# Fitting a nanobody to an acidic face of Tdi1

How does a binder take hold of a surface where acidic side chains lie among exposed hydrophobic ones? Carboxylates are costly to strip of water unless they receive a partner, while the rings beside them favor nonpolar cover. That was the problem posed by our target, a T6SS immunity protein Tdi1 C-terminal domain-containing protein from Micromonosporaceae.

The target sequence: MELTKTFTEEQYAAALASWSWLDLHGKTPRFTSLFGDVFLEAEDGTWWQLNTFEGELFQEWPDTATLAAVLNTEDGQDQFLLGGLAMAAFHRRRLRLGGDDIYAWAPPPIVTDSFSVDEIAVFGFVAVVSTAGQFHQQIRAGAWDHGHRDGSGPVDGEAGPYGV

The starting nanobody: QVQLQESGGGLVQAGGSLRLSCATSTHSLRNYFMAWFRQAPGKEREFVAVLKGYYGRTDYANSVKNRFTISRDNAKNTVYLQMNSLKPEDTAVYYCAAVAYSGDSTSPESYNNWGQGTQVTVSS

Modelled complex:
Amino acid sequence: MELTKTFTEEQYAAALASWSWLDLHGKTPRFTSLFGDVFLEAEDGTWWQLNTFEGELFQEWPDTATLAAVLNTEDGQDQFLLGGLAMAAFHRRRLRLGGDDIYAWAPPPIVTDSFSVDEIAVFGFVAVVSTAGQFHQQIRAGAWDHGHRDGSGPVDGEAGPYGV
Amino acid sequence: QVQLQESGGGLVQAGGSLRLSCATSTHSLRNYFMAWFRQAPGKEREFVAVLKGYYGRTDYANSVKNRFTISRDNAKNTVYLQMNSLKPEDTAVYYCAAVAYSGDSTSPESYNNWGQGTQVTVSS
Repeated sequence: MELTKTFTEEQYAAALASWSWLDLHGKTPRFTSLFGDVFLEAEDGTWWQLNTFEGELFQEWPDTATLAAVLNTEDGQDQFLLGGLAMAAFHRRRLRLGGDDIYAWAPPPIVTDSFSVDEIAVFGFVAVVSTAGQFHQQIRAGAWDHGHRDGSGPVDGEAGPYGV
Repeated sequence: QVQLQESGGGLVQAGGSLRLSCATSTHSLRNYFMAWFRQAPGKEREFVAVLKGYYGRTDYANSVKNRFTISRDNAKNTVYLQMNSLKPEDTAVYYCAAVAYSGDSTSPESYNNWGQGTQVTVSS
């Protein structure tokens, strides 16, 4: 099972526009997990992960050789590509991805504290990742208080991830 | 496989405190659910505490709530269990466990990486 996808330059630009509050300058998206995490190569050859569940940009690996060594292991695939959950979505849930689609949780794990296979569904890459960027920006600004909501927010239990 | 090694167990009087440590072989605890389980003689392995990935959210078994605290030091790739107000009922072998993201973080079956355990004995 292929555990990564690539999208067009236009799709990456649209998806990442809402993440401009992180330092994406000089970092080029190269591939994406089946769950919408974006892996970027910096101009200095370092590799970065935009983790769209947690709303963070991590410097992960110093070079491509280290990236390849990690992602060619089962543990690296589980940790960074959610390989076990992808296999469960595909085989147990029989969820199929179109060219523009990813797996995502509805409701999102930041609301539920859960990465349940039963809550995985198929959504558009651009819609999910762009909405996640807006949601996480609001959390950083203090609009979201861990597990409690006192007004309108990005959470909608019936639509899709982040209300999309 | 992520290697896990518990330490800090021992004999303590009721009302005392211990801190357990779980050293990991990974360079990053990010994206892992890290948990403590315990097993008393003749009993099944039971959930104690979990730290749920990057969000830092925690959950505790009712029997240890407000007495135990799970935490981590990402620079040292180490998870801790601070155990206060210990009772004889807390006597068990304590296990550290890990899994990349989980839907059922309180079930032992959800975890695929386990330490060897450390004995905690609370005398009356």

Every structure and outcome here came from computation, not from an assay. Numbering runs sequentially along each chain, without an antibody scheme. All mutations were in the binder, and each variant was built on and compared with the running best, initially the starting nanobody.

## 1. Arg30Glu

With Arg30Glu, the complex was predicted to form far less readily. In CDR1, Arg30 had rested on the target's Phe58 and formed a salt bridge with its Glu60. The variant could not be placed reliably, but a glutamate here would presumably face a like charge.

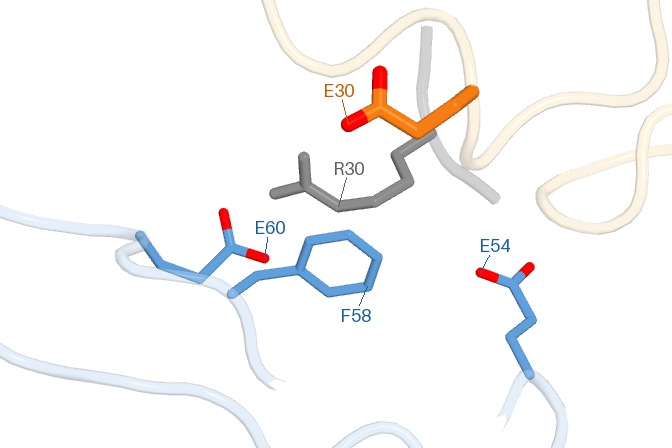
Arg30Glu overlaid on the earlier pose, with the old side chain gray, the new one orange and target Glu54, Phe58 and Glu60 blue. The close-ups each come from a single predicted structure, whose polar contacts are dashed; the text goes by what most predictions agree on, which may be fewer bonds.

## 2. Tyr55Phe + Arg57Leu

Tyr55Phe + Arg57Leu was likely detrimental to binding. The pose shifted, and in CDR2 the ring at 55 left the target's Glu54 and Ile110 for its Phe53, Trp105, Pro109 and Phe115. Leu57 still touched target Asp113, but lacked arginine's salt bridge to it and hydrogen bond to the Ile110 backbone. The new hydrophobic contacts apparently did not repay the losses.

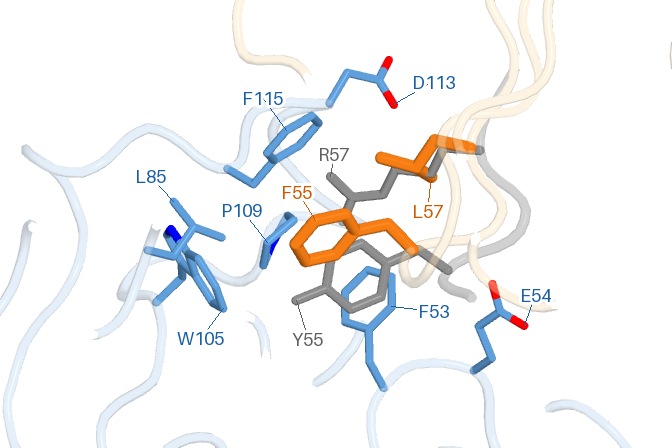
Tyr55Phe + Arg57Leu, with the old binder overlaid on the new pose, near target Phe53, Trp105, Pro109 and Asp113.

## 3. Asn31Phe + Tyr32Phe

For Asn31Phe + Tyr32Phe, we computed much weaker binding. Both CDR1 residues had leaned on the target's Gln79, and Asn31 had hydrogen-bonded to that residue's backbone and to target Asn51. No trustworthy pose emerged. Removing polar groups from a polar patch may have been the cause, though neither mutation could be singled out.

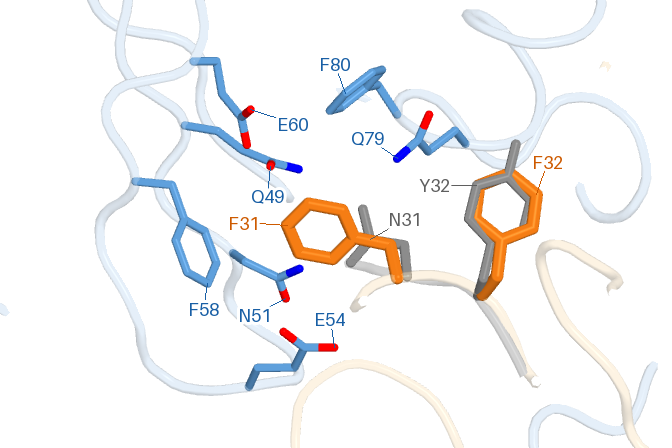
Asn31Phe + Tyr32Phe overlaid on the earlier pose, near target Gln49, Asn51 and Gln79.

## 4. Tyr55Arg

With Tyr55Arg, the complex was expected to form about as readily, so the running best stood. Arginine kept the contact with target Ile110 and hydrogen-bonded to the target's Glu54 backbone. It also approached the target's like-charged Arg140, while binder Arg30 and Asn31 lost hydrogen bonds. Gains and losses may have cancelled.

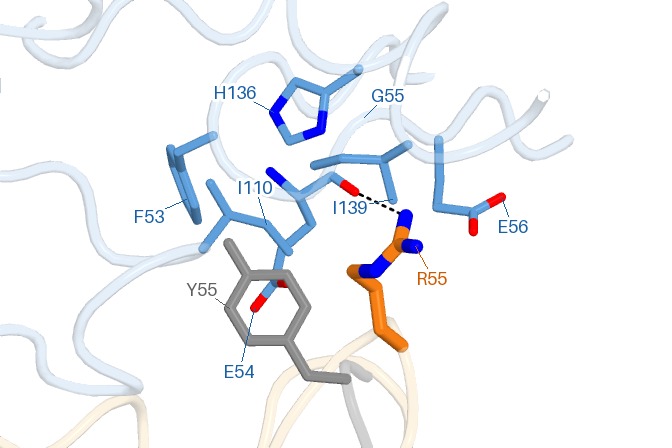
Tyr55Arg near target Phe53, Glu54, Glu56 and Ile110.

## 5. Tyr101Asp

Tyr101Asp was likely very detrimental to binding. This CDR3 tyrosine had served both chemistries of the target, covering Leu82 and Phe115 while hydrogen-bonding to Asn51 and Glu54. The variant's placement was uncertain, but aspartate would remove the ring and bring negative charge toward that glutamate.

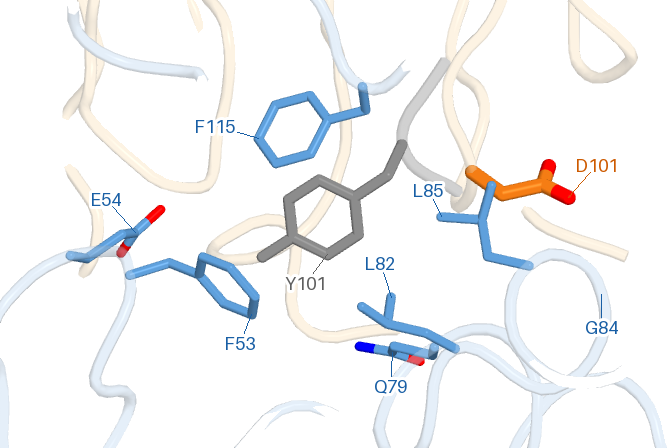
Tyr101Asp near target Glu54, Leu82 and Phe115.

## 6. Arg30Glu + Tyr55Met

Much weaker binding was computed for Arg30Glu + Tyr55Met, with no dependable pose. The pair removed the binder's salt bridge to target Glu60 and its ring against target Ile110. Since Arg30Glu alone had been so damaging, we learned little about methionine.

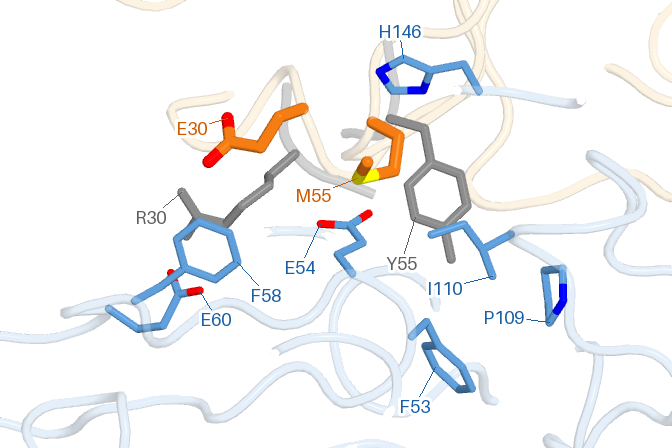
Arg30Glu + Tyr55Met overlaid on the earlier pose, near target Glu54, Phe58, Glu60 and Ile110.

## 7. Arg30Lys + Tyr55Asn

Given Arg30Lys + Tyr55Asn, the complex was predicted to form far less readily, and its geometry was unresolved. Lysine kept the charge but lacked the flat guanidinium group that may suit the target's Phe58 and Glu60. Asparagine offered less cover for target Ile110. Either could have been responsible.

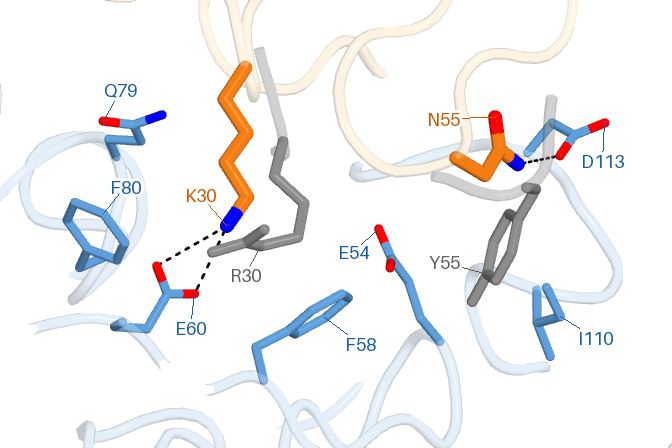
Arg30Lys + Tyr55Asn near target Glu54, Phe58, Glu60 and Ile110.

## 8. Asn31Leu

Asn31Leu was likely very harmful to binding, and yielded no credible pose. Leucine is close to asparagine in size, but its side chain cannot hydrogen-bond. Together with the earlier phenylalanine variant, this suggested that the target's Asn51 and Gln79 needed a polar neighbor.

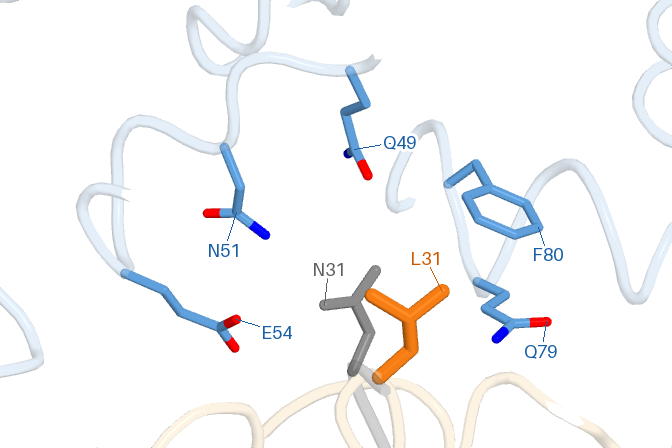
Asn31Leu overlaid on the earlier pose, near target Gln49, Asn51 and Gln79.

## 9. Phe33Tyr

Computed binding was much weaker for Phe33Tyr. In CDR1, Phe33 had sat against the target's Phe115. Perhaps the added hydroxyl found neither room nor a partner, but without a reliable pose the contacts could not explain so large an effect.

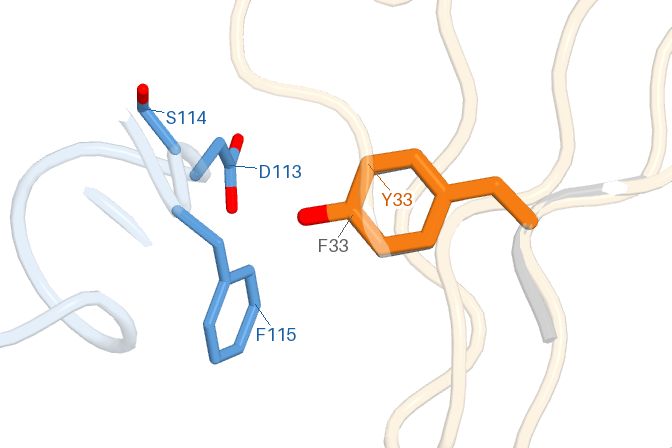
Phe33Tyr overlaid on the earlier pose, near target Asp113, Ser114 and Phe115.

## 10. Arg57Leu

With Arg57Leu alone, the complex was expected to form less readily. Leucine only grazed the target's Asp113, giving up both the salt bridge and the hydrogen bond to the target's Ile110 backbone. This loop seemed to favor a long, positive hydrogen-bond donor, and losing one could account for the second variant's result.

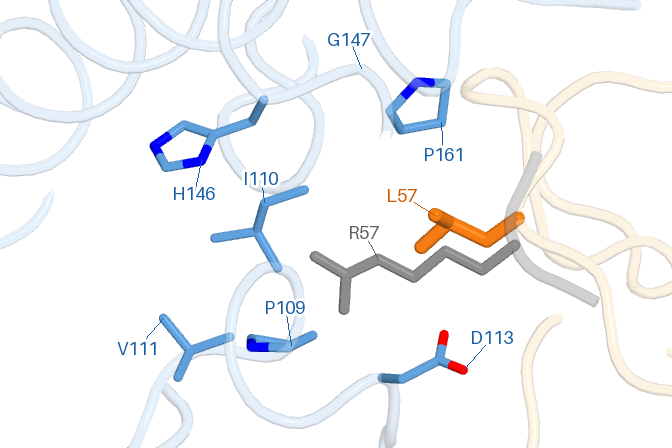
Arg57Leu near target Pro109, Ile110 and Asp113.

## 11. Arg30Tyr

Arg30Tyr was likely very detrimental to binding, and the binder found no convincing placement. Tyrosine could in principle stack on the target's Phe58, but it was bulky and had no charge to offer target Glu60. An aromatic ring was evidently not enough.

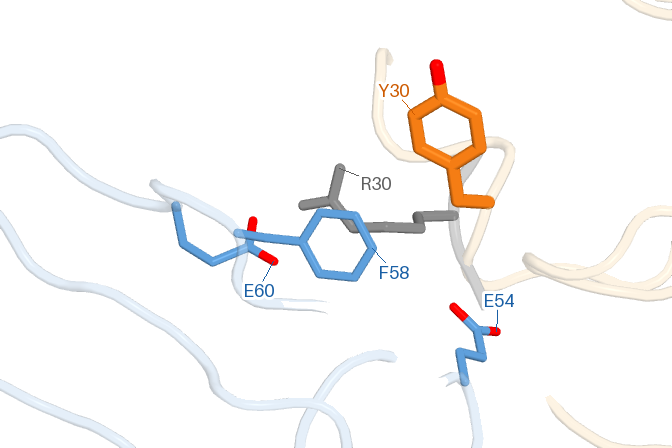
Arg30Tyr overlaid on the earlier pose, near target Glu54, Phe58 and Glu60.

## 12. Ser28Gln + Ala100Asn

We computed much weaker binding for Ser28Gln + Ala100Asn. The backbone of CDR1's Ser28 had hydrogen-bonded to target Gln79, and CDR3's Ala100 had touched target Asp78. Either larger side chain might have crowded that helix, but the pose was too uncertain to tell.

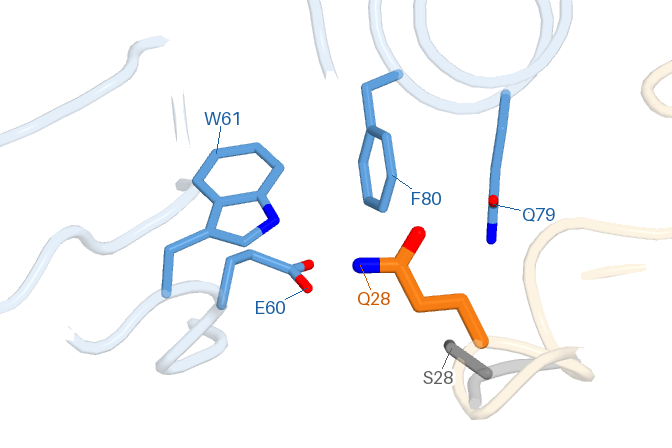
Ser28Gln overlaid on the earlier pose, near target Glu60, Gln79 and Phe80.

## 13. Arg30Ile

With Arg30Ile, the complex was predicted to form far less readily, again without a dependable pose. Short, branched isoleucine could offer the target's Phe58 a nonpolar surface, but would presumably leave its Glu60 without a partner.

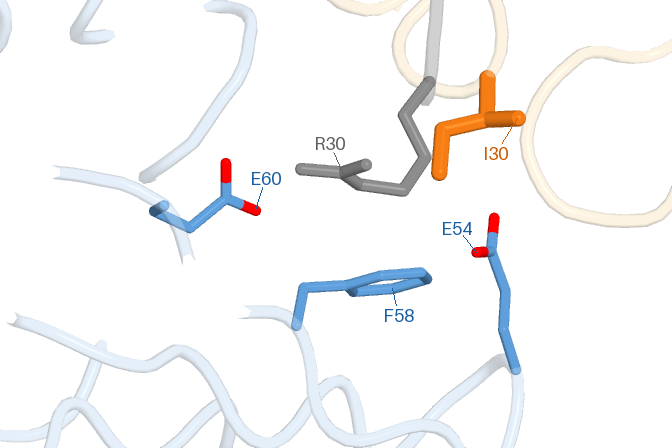
Arg30Ile overlaid on the earlier pose, near target Glu54, Phe58 and Glu60.

## 14. Tyr55His

Tyr55His was likely beneficial for binding, and became the running best. Where tyrosine had lain against the target's Glu54 and Ile110, histidine nestled against its Glu54 and Glu56 and hydrogen-bonded to the Glu54 backbone. Binder Arg57 lost its bond to the target's Ile110 backbone.

Arginine at 55 had also bonded to that Glu54 backbone, with no net gain. Histidine's advantage may have been to do so compactly, without bringing a full charge near target Arg140.

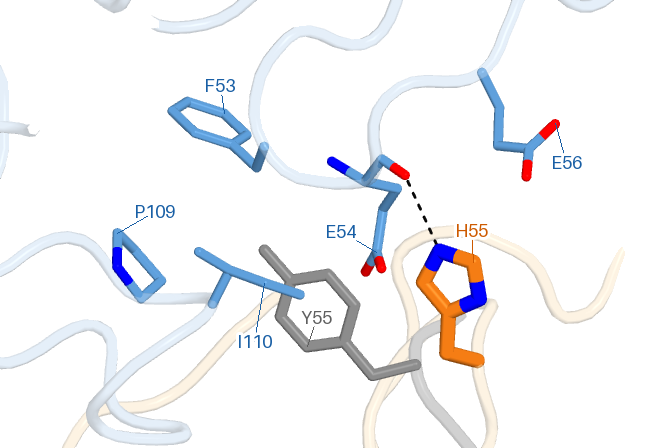
Tyr55His near target Glu54, Glu56 and Ile110.

## 15. Lys52Arg + Ala100Gly

Tighter binding was computed for Lys52Arg + Ala100Gly, and both mutations were carried forward. Each loosened its own contact, residue 52 in CDR2 with target Asp113 and residue 100 with target Asp78. The gains came in CDR1, where Ser28 and Asn31 hydrogen-bonded to target Glu60 and Asn31 met target Phe80. Meanwhile, binder Tyr54 left target Phe58, and binder Ser102 lost its backbone bond to target Phe115.

The loops may have settled more favorably overall, but neither mutation could be credited alone.

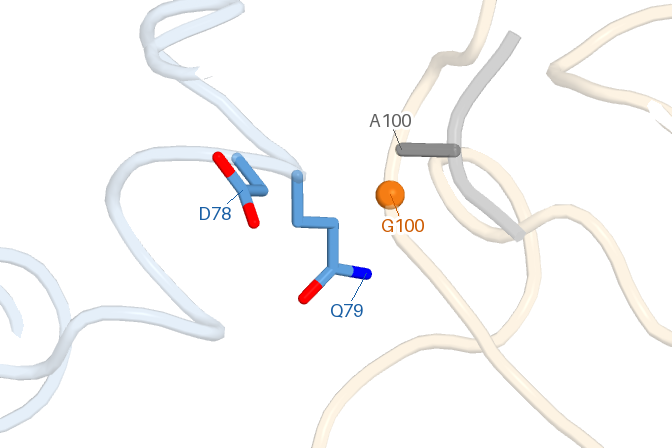
Ala100Gly near target Asp78 and Gln79.

## 16. Arg30His

With Arg30His, the complex was expected to form less readily. Histidine stayed on the target's Phe58, but the salt bridge to its Glu60 became a hydrogen bond. Binder Tyr32 gained a bond to target Gln79, while His55 slipped off target Glu56. A flat, polar ring appeared to be only a partial substitute for arginine.

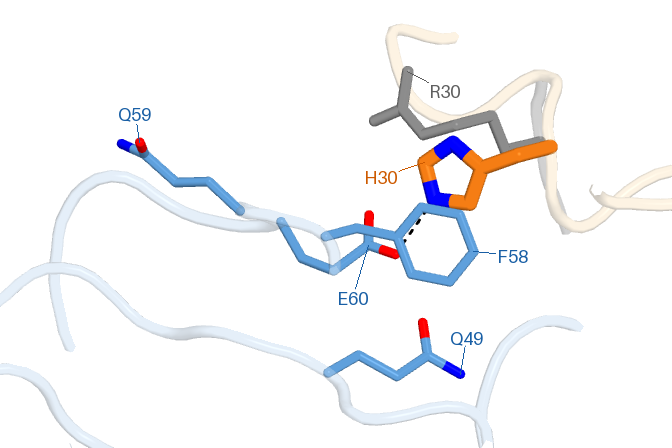
Arg30His near target Gln49, Phe58 and Glu60.

## 17. Thr26Asn

Thr26Asn was likely highly beneficial for binding, and became the running best. In CDR1, threonine had scarcely reached the target's Gln79, whereas asparagine hydrogen-bonded to it. Binder Asn31 gained a bond to the same glutamine, and framework Val2 settled against target Asp75. Amides both donate and accept hydrogen bonds, which plausibly made them good partners here.

The gain came even though Arg30 lost its salt bridge to target Glu60 and His55 its contact with target Glu56. That bridge alone therefore seemed not to explain arginine's value at 30.

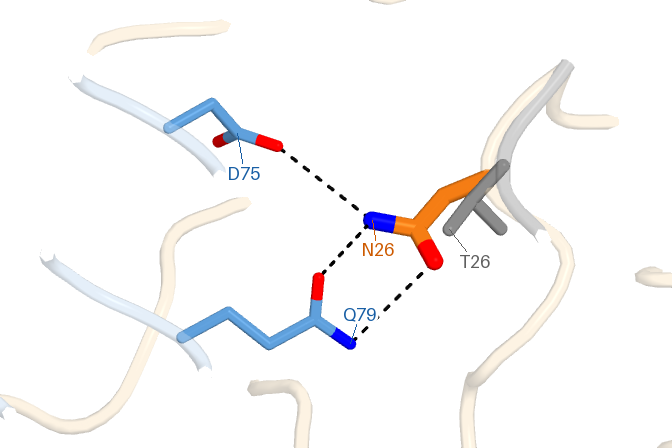
Thr26Asn near target Asp75 and Gln79.

## 18. Arg57Phe

Much weaker binding was computed for Arg57Phe. By now, Arg57 formed salt bridges with both Glu54 and Asp113 of the target. Phenylalanine lay against the target's Pro109, Ile110, Asp113 and Phe115, but could replace neither bridge. Binder Asn31 also lost its bond to target Gln79, although Arg30 regained its bridge to target Glu60. As with leucine, a hydrophobic side chain seemed a poor exchange for the charge.

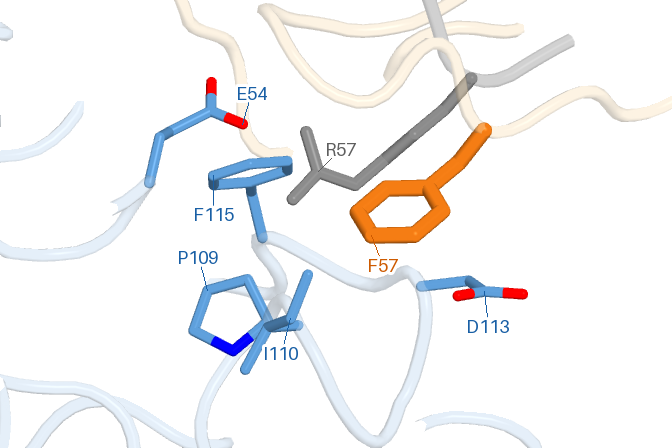
Arg57Phe near target Glu54, Pro109, Ile110, Asp113 and Phe115.

## What this target wants

The best design carried Thr26Asn + Lys52Arg + Tyr55His + Ala100Gly. It was predicted to bind far better than the starting nanobody, with a confidently modelled interface.

Its sequence: QVQLQESGGGLVQAGGSLRLSCATSNHSLRNYFMAWFRQAPGKEREFVAVLRGYHGRTDYANSVKNRFTISRDNAKNTVYLQMNSLKPEDTAVYYCAAVGYSGDSTSPESYNNWGQGTQVTVSS

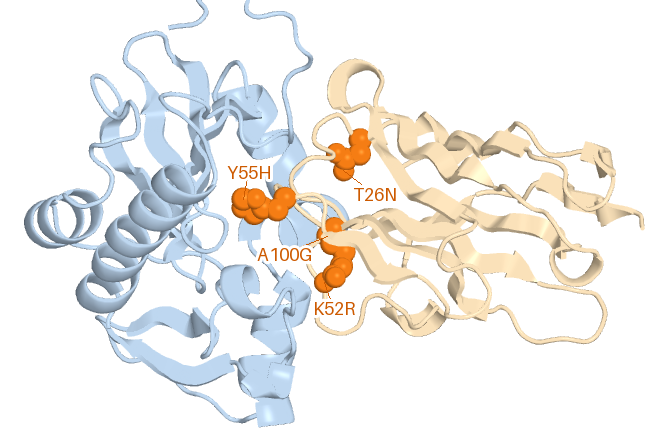
The final complex, with the target pale blue, the binder pale orange and the mutated side chains as orange spheres.

The predictions favored polar partners around the target's Gln79, above all asparagines at binder positions 26 and 31. They favored arginine at 30, lying on target Phe58, and at 57, pairing with target Glu54 and Asp113. At 55, they preferred a compact histidine bonded to the target's Glu54 backbone. Arg52 and Gly100 were supported only as a pair.

Around the target's Phe115, the predictions favored keeping the binder's rings: phenylalanine at 33, and at 101 a tyrosine that also reached target Glu54. They disfavored acidic side chains at 30 and 101, hydrophobic replacements at 30, 31 and 57, an added hydroxyl at 33, and enlarging 28 and 100 together.